Q: How can a small helical protein fit a surface where acidic and basic side chains lie among greasy ones? That is the problem at this site on bacterial methylmalonyl-CoA epimerase.

The target sequence is MVNRINHVAVVVEDLDTALRFWRDALGLSLHKTEENPGENVNIAFLPVGESEIELLQPTDSDSGIGKYLAKKGQGLHHVCVEVDDIEAAMQRLVEHGIELINDTPRVRDEGTRYAFVHPKSAGGVLVELYQLP

The starting minibinder, 78 residues long, is SDYDATRREMLEDHEDFTRAFDRKFAAVAAAHGGDSEAAFEELDDDFDETASMLSLEFGDEFYRLAKEWLAEYRAAHQ

Predicted starting complex, target first:
């Protein structure tokens, strides 16, 4: 069962420019920024209730996320939803003929289990499933 | 070589991604009467876009290795 949206990620050309809308005009708080040089992205995290907006600024035009920005422009990158039972959720998706990117859940070091649904099944939106520890 | 071994280990970590493509390729090629090149032309943009989206979660090395893997896969299916 899907419990909530965990986060919505938006690719932007420039974090300071994007924060003029998301933080300054719309009124969201900036929780933190992270510089992830291994993924060639800077991320701003803006909480909204139990969810977050994540603003993704690519830092290298030749990286995967940089090429995504160049090809698709600024906008929605992915939506992450939280589920109670990720194996059951994935099985249900397969039973409905939905293409998954990974066959079994992956696990982060802190215990969060995750999986991806292929974007074509969701109108071009990459959907991520989380099961929190 | 050390690069080849490291590359193989990383691809094994994403074996489900490559396996899903293998299944999709087989289906699309069959729909094209076994024309592998037509199947690759149909699937190339989808693969690149999906790998570029996933690089945020799997790392930029994943994107580069996925593109290399596809080039080798395509060469093996000529």
């Amino acid at each position: 069962m899907v419990n909530r949206i965990n986060h919505v990620a938006v690719v932007v050309e420039d974090l300071d420019t994007a924060l003029r809308f998301w933080r300054d005009a719309l009124g969201l708080s900036l929780h933190k920024t992270e510089e992830n040089p291994g993924e060639n992205v800077n991320i701003a995290f803006l909480p909204v209730g139990e969810s977050e907006i994540e603003l993704l600024q690519p830092t290298d035009s030749d990286s995967g996320i940089g090429k995504y920005l160049a090809k698709k422009g600024q906008g929605l990158h992915h939506v992450c939803v939280e589920v109670d039972d990720i194996e059951a959720a994935m099985q249900r998706l397969v039973e409905h003929g939905i293409e998954l990117i990974n066959d079994t859940p992956r696990v982060r070091d802190e215990g969060t289990r995750y999986a991806f649904v292929h974007p074509k099944s969701a109108g071009g939106v990459l959907v991520e499933l989380y099961q929190l520890p | 070589s050390d690069y080849d071994a490291t590359r193989r280990e990383m691809l094994e970590d994403h074996e489900d991604f490559t396996r899903a493509f293998d299944r999709k390729f087989a289906a699309v090629a069959a729909a094209h009467g076994g024309d592998s090149e037509a199947a690759f032309e149909e699937l190339d943009d989808d693969f690149d876009e999906t790998a570029s989206m996933l690089s945020l979660e799997f790392g930029d090395e994943f994107y580069r290795l996925a593109k290399e893997w596809l080039a080798e896969y395509r060469a093996a299916h000529q």

A: Comparing variants lets us weigh charge against shape. All structures and outcomes here come from computation, not from experiment. Each step makes one or more swaps in the current lead, the best design so far.

Q: What does H14F do in the binder's first helix?

A: The calculation favors it, and it is kept. H14 lies against the target's R106 and hydrogen-bonds to it, whereas F14 has no lasting target partner. Binder D13 gains a salt bridge to R106, so the benefit may be indirect.

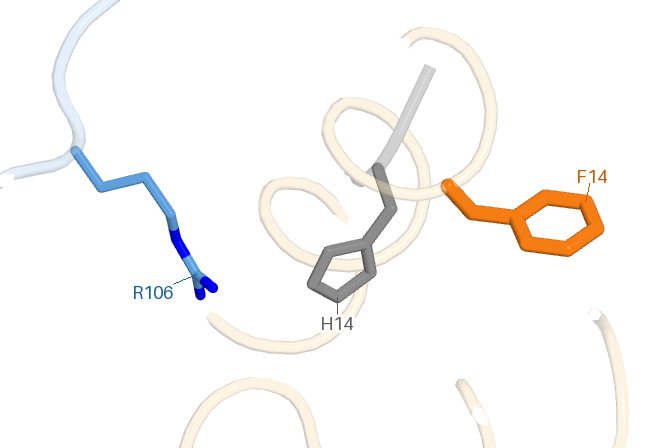
H14F beside target R106, with the old side chain gray, the new one orange and target residues blue. Throughout, dashed lines are the polar contacts of just the one model drawn; the text follows the consensus of the predictions, so the two can differ.

Q: And D2R, in the binder's opening loop?

A: The modelled interaction gets stronger, and R2 joins the current lead. D2 sits near the target's D109, acid beside acid. R2 instead forms salt bridges with target E52 and E54, rests against H7 and hydrogen-bonds to Y130. Neighboring binder Y3 also gains contacts with target I43 and E54. Trading repulsion for attraction probably helps.

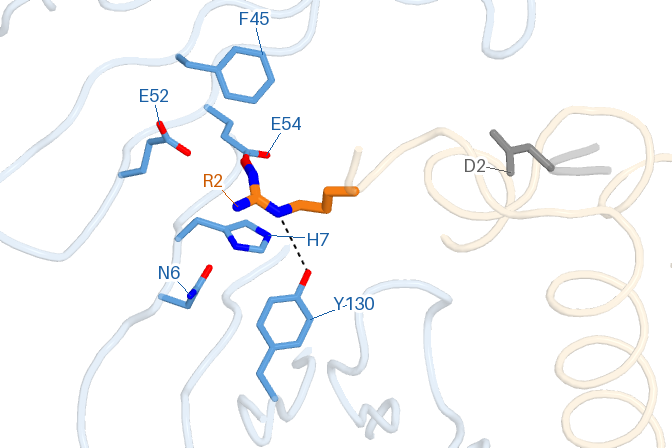
D2R near target H7, E52, E54 and Y130, with the old binder overlaid on the new pose.

Q: What about G59S, in the loop before helix 3?

A: The calculation shows no preference, so G59 stays. Its backbone hydrogen bond to target E39 disappears with serine, which finds no stable replacement. New contacts from binder Y3 may compensate.

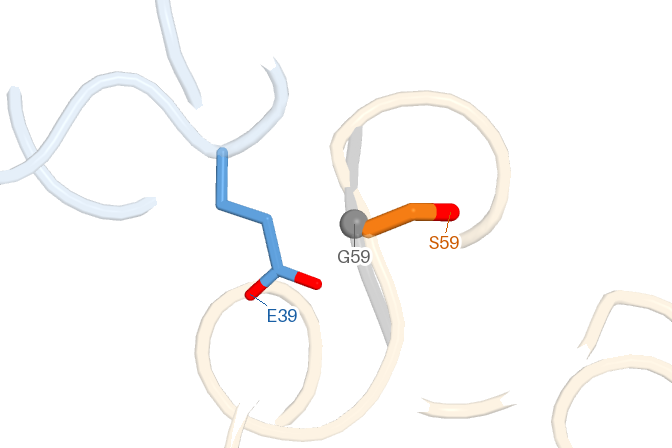
G59S beside target E39.

Q: E49R reverses a charge in helix 2. What follows?

A: It performs about the same in silico and is not kept. A salt bridge to target K72 gives way to a pairing of positive charges, though R49 still touches that lysine. Binder D48 gains a bridge to target K71, possibly offsetting the loss.

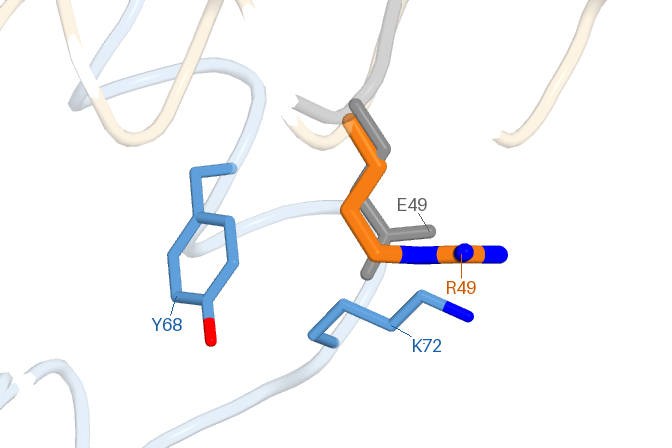
E49R with target Y68 and K72.

Q: How does R19H fare in helix 1?

A: It ties with the current lead, which retains R19. Arginine bridges to target D103 but also sits near the positive R106. Histidine gives up both, so the lost attraction and lost repulsion may cancel.

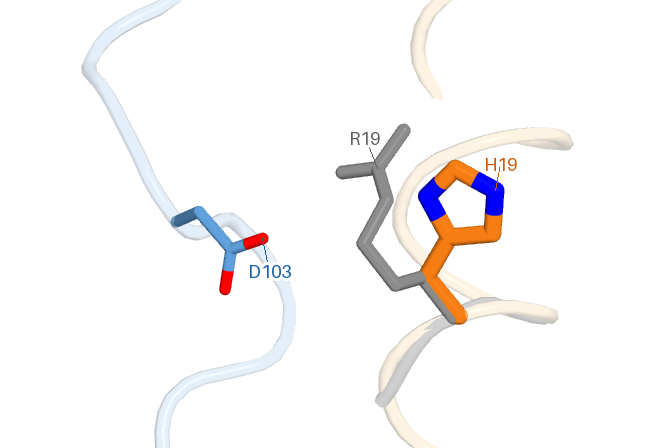
R19H beside target D103.

Q: What comes of shortening an acid in helix 2 with E57D?

A: This step outperforms in silico and is carried forward. Both acids touch target F116 and lie near the negative E128, and D57 loses a salt bridge to target R108. Those contacts do not explain the gain. It may arise elsewhere, as binder S1, Y3 and S55 pick up target E34, L56 and G64, respectively.

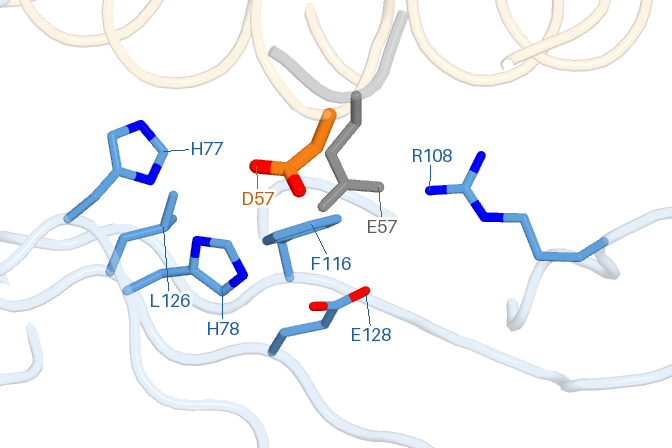
E57D among target R108, F116, L126 and E128.

Q: And lengthening one in helix 1 with D13E?

A: The modelled interaction holds level, and D13 remains. Aspartate hydrogen-bonds to target N102 and Y114. Glutamate keeps the N102 bond but exchanges Y114 for contact with F116, apparently an even trade.

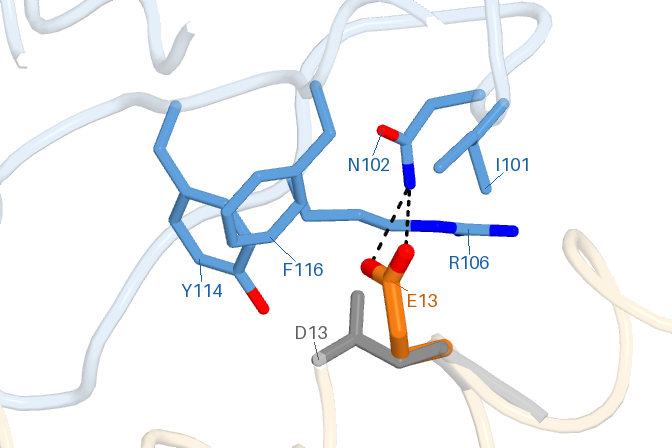
D13E near target N102, Y114 and F116.

Q: What happens with A20F in helix 1 and D57F in helix 2 together?

A: The pair is favored by the calculation, and both enter the current lead. A20 only grazes target L100 and I101, while F20 lies against those two plus E99 and H118. F57 keeps contact with target F116, adds H78 and L126, and meets E128 without a repelling charge. Fuller packing and less repulsion are plausible reasons, but neither swap can be credited separately.

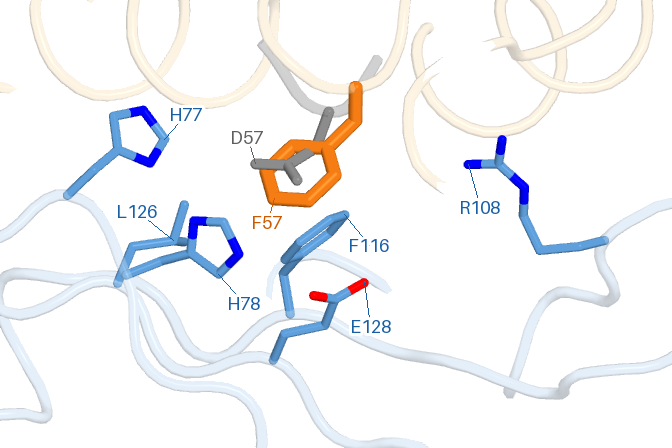
D57F among target H78, F116, L126 and E128.

Q: How about F57P combined with D60Q, in helix 3?

A: That design underperforms badly in silico and is dropped. In the current lead, F57 nestles among the residues just described, while D60 touches target S63 and hydrogen-bonds to the backbone of G64. The variant cannot be placed reliably on the target, so its contacts are unknown. Proline may disrupt helix 2 as well as removing the aromatic ring, but D60Q could share the blame.

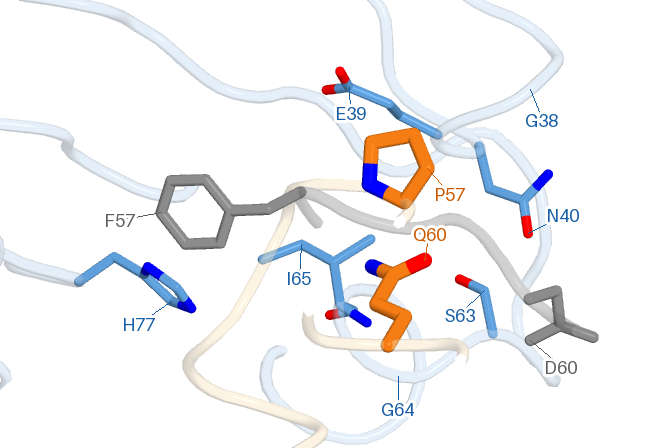
F57P and D60Q with target residues including S63, G64 and H77.

Q: What does D45Y do in helix 2?

A: It makes little computed difference, so D45 stays. A salt bridge to target K71 is lost, and the tyrosine merely brushes K72. That bridge seems dispensable.

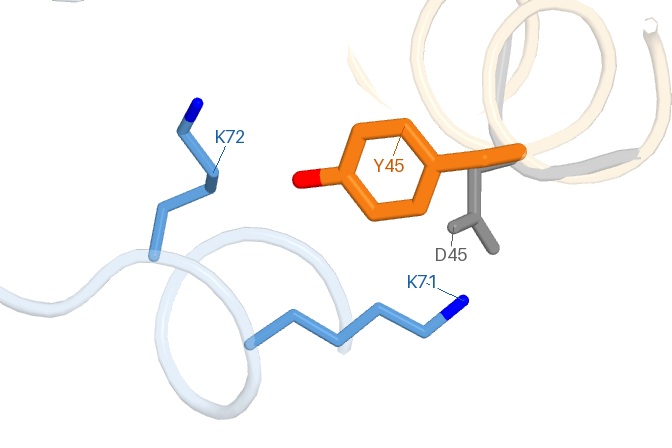
D45Y with target K71 and K72.

Q: Y63F removes a hydroxyl in helix 3. Does that register?

A: The calculation rates the two alike, and Y63 is retained. Either ring lies against target G64 and K67, suggesting that the hydroxyl adds little.

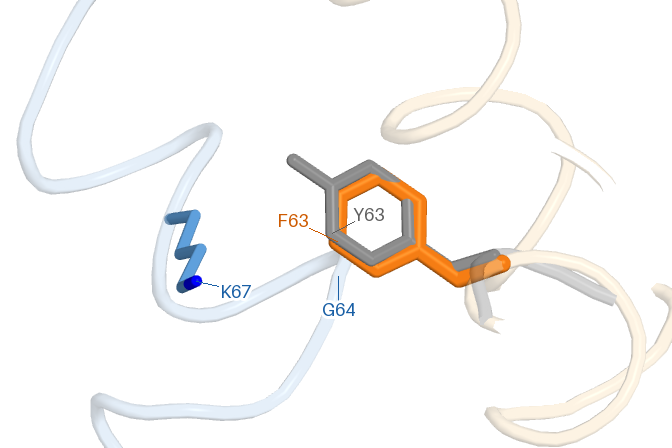
Y63F with target G64 and K67.

Q: And adding a methyl group in helix 2 with S52T?

A: The modelled interaction is essentially unchanged, leaving S52 in place. Serine touches target G64, and threonine also reaches Y68. An extra contact need not bring an advantage.

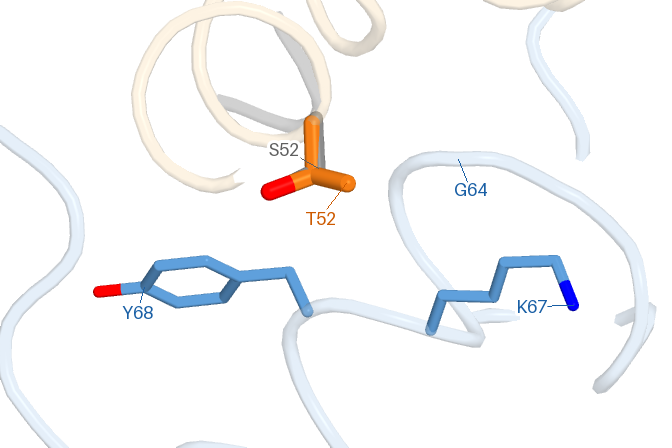
S52T near target G64, K67 and Y68.

Q: What about L54I, in the same helix?

A: It draws level in silico and is not adopted. Leucine contacts target F116 and L126, while isoleucine contacts F116 and I101. This greasy patch appears to accept either branching pattern.

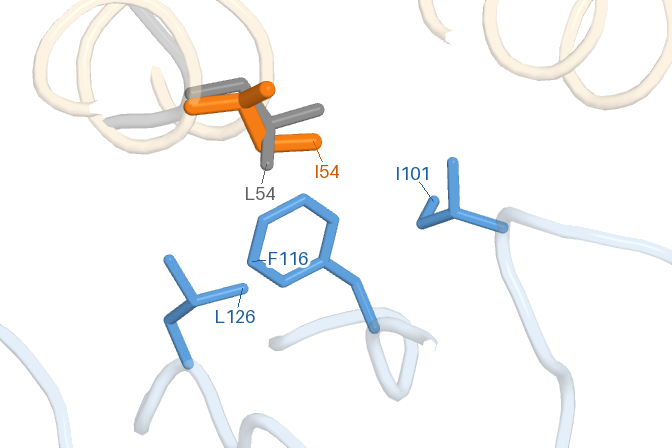
L54I among target I101, F116 and L126.

Q: E12Q and E49N remove a charge each from helices 1 and 2. What is their effect?

A: Together they are neither favored nor disfavored, so both glutamates stay. Q12 only skims target R106, which E12 leans on. N49 replaces the salt bridge to target K72 with a hydrogen bond to K71. As with E49R, binder D48 gains a bridge to K71, which may cushion the change.

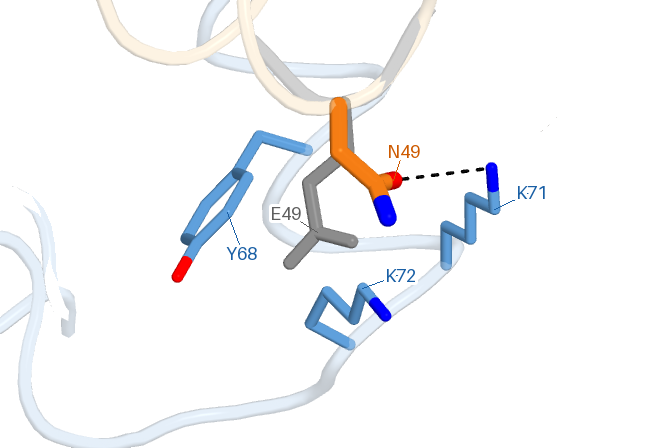
E49N near target Y68, K71 and K72.

Q: How does D45Q compare?

A: It comes out about even in the calculation, and the current lead stands. Glutamine loses the bridge to target K71 and makes no persistent contact. Taken with D45Y, this suggests a tolerant position.

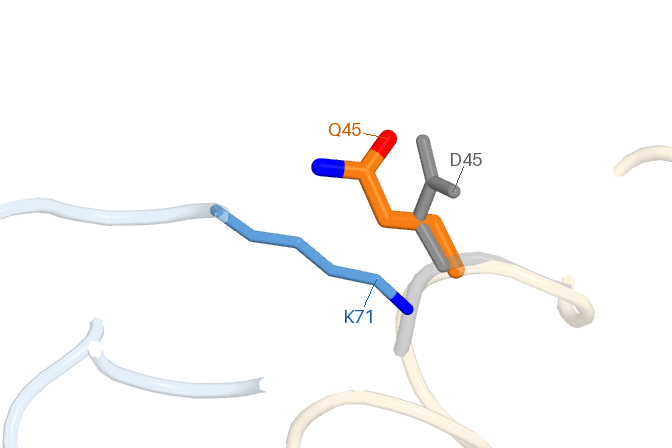
D45Q beside target K71.

Q: What about a greasy side chain in helix 1, with D13L?

A: Predicted binding hardly shifts, and the swap is not kept. Leucine gives up the hydrogen bonds to target N102 and Y114 and settles against N102 and F116. Packing may substitute for polar contacts here, since aspartate, glutamate and leucine all fare similarly.

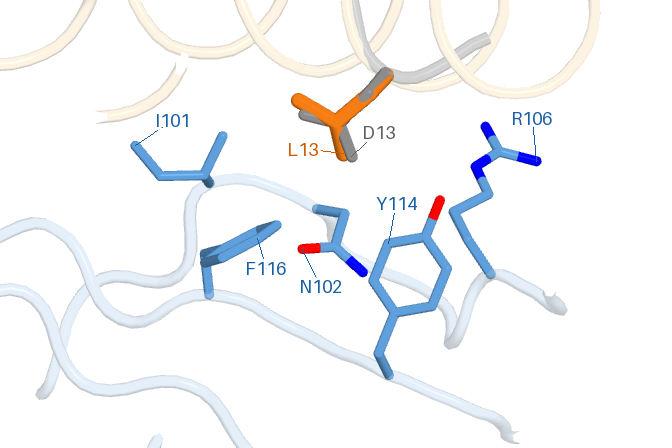
D13L near target N102, Y114 and F116.

Q: Which design ranks highest overall?

A: The one carrying D2R, H14F, A20F and E57F, reached by way of D57. Its modelled interaction is far stronger than the starting design's, and its interface is predicted with confidence.

Its sequence is SRYDATRREMLEDFEDFTRFFDRKFAAVAAAHGGDSEAAFEELDDDFDETASMLSLFFGDEFYRLAKEWLAEYRAAHQ

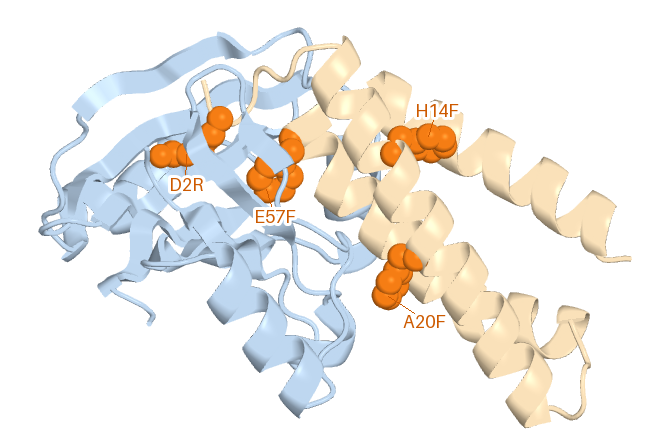
The whole final complex, with the target pale blue, the binder pale orange and side chains that differ from the start as orange spheres.

Q: What does this target want from a binder?

A: The predictions favor arginine at binder position 2, facing target E52 and E54, with binder Y3 hydrogen-bonding alongside. They also favor phenylalanines at binder positions 20 and 57, assessed as a pair, and at 14, where the benefit seems indirect.

In the model, helix 2 supplies the greasy center. Binder M53, L54, F57 and F58 cover the area around target F116 and L126, and binder L56 meets target V41 and H77. Around that center, binder D16, R23 and K24 pair with target R106, D103 and E99, though no swap tests those bridges. Binder positions 13, 45 and 49 tolerate quite different side chains.

The predictions argue against an acid at binder position 2, and against combining proline at 57 with glutamine at 60.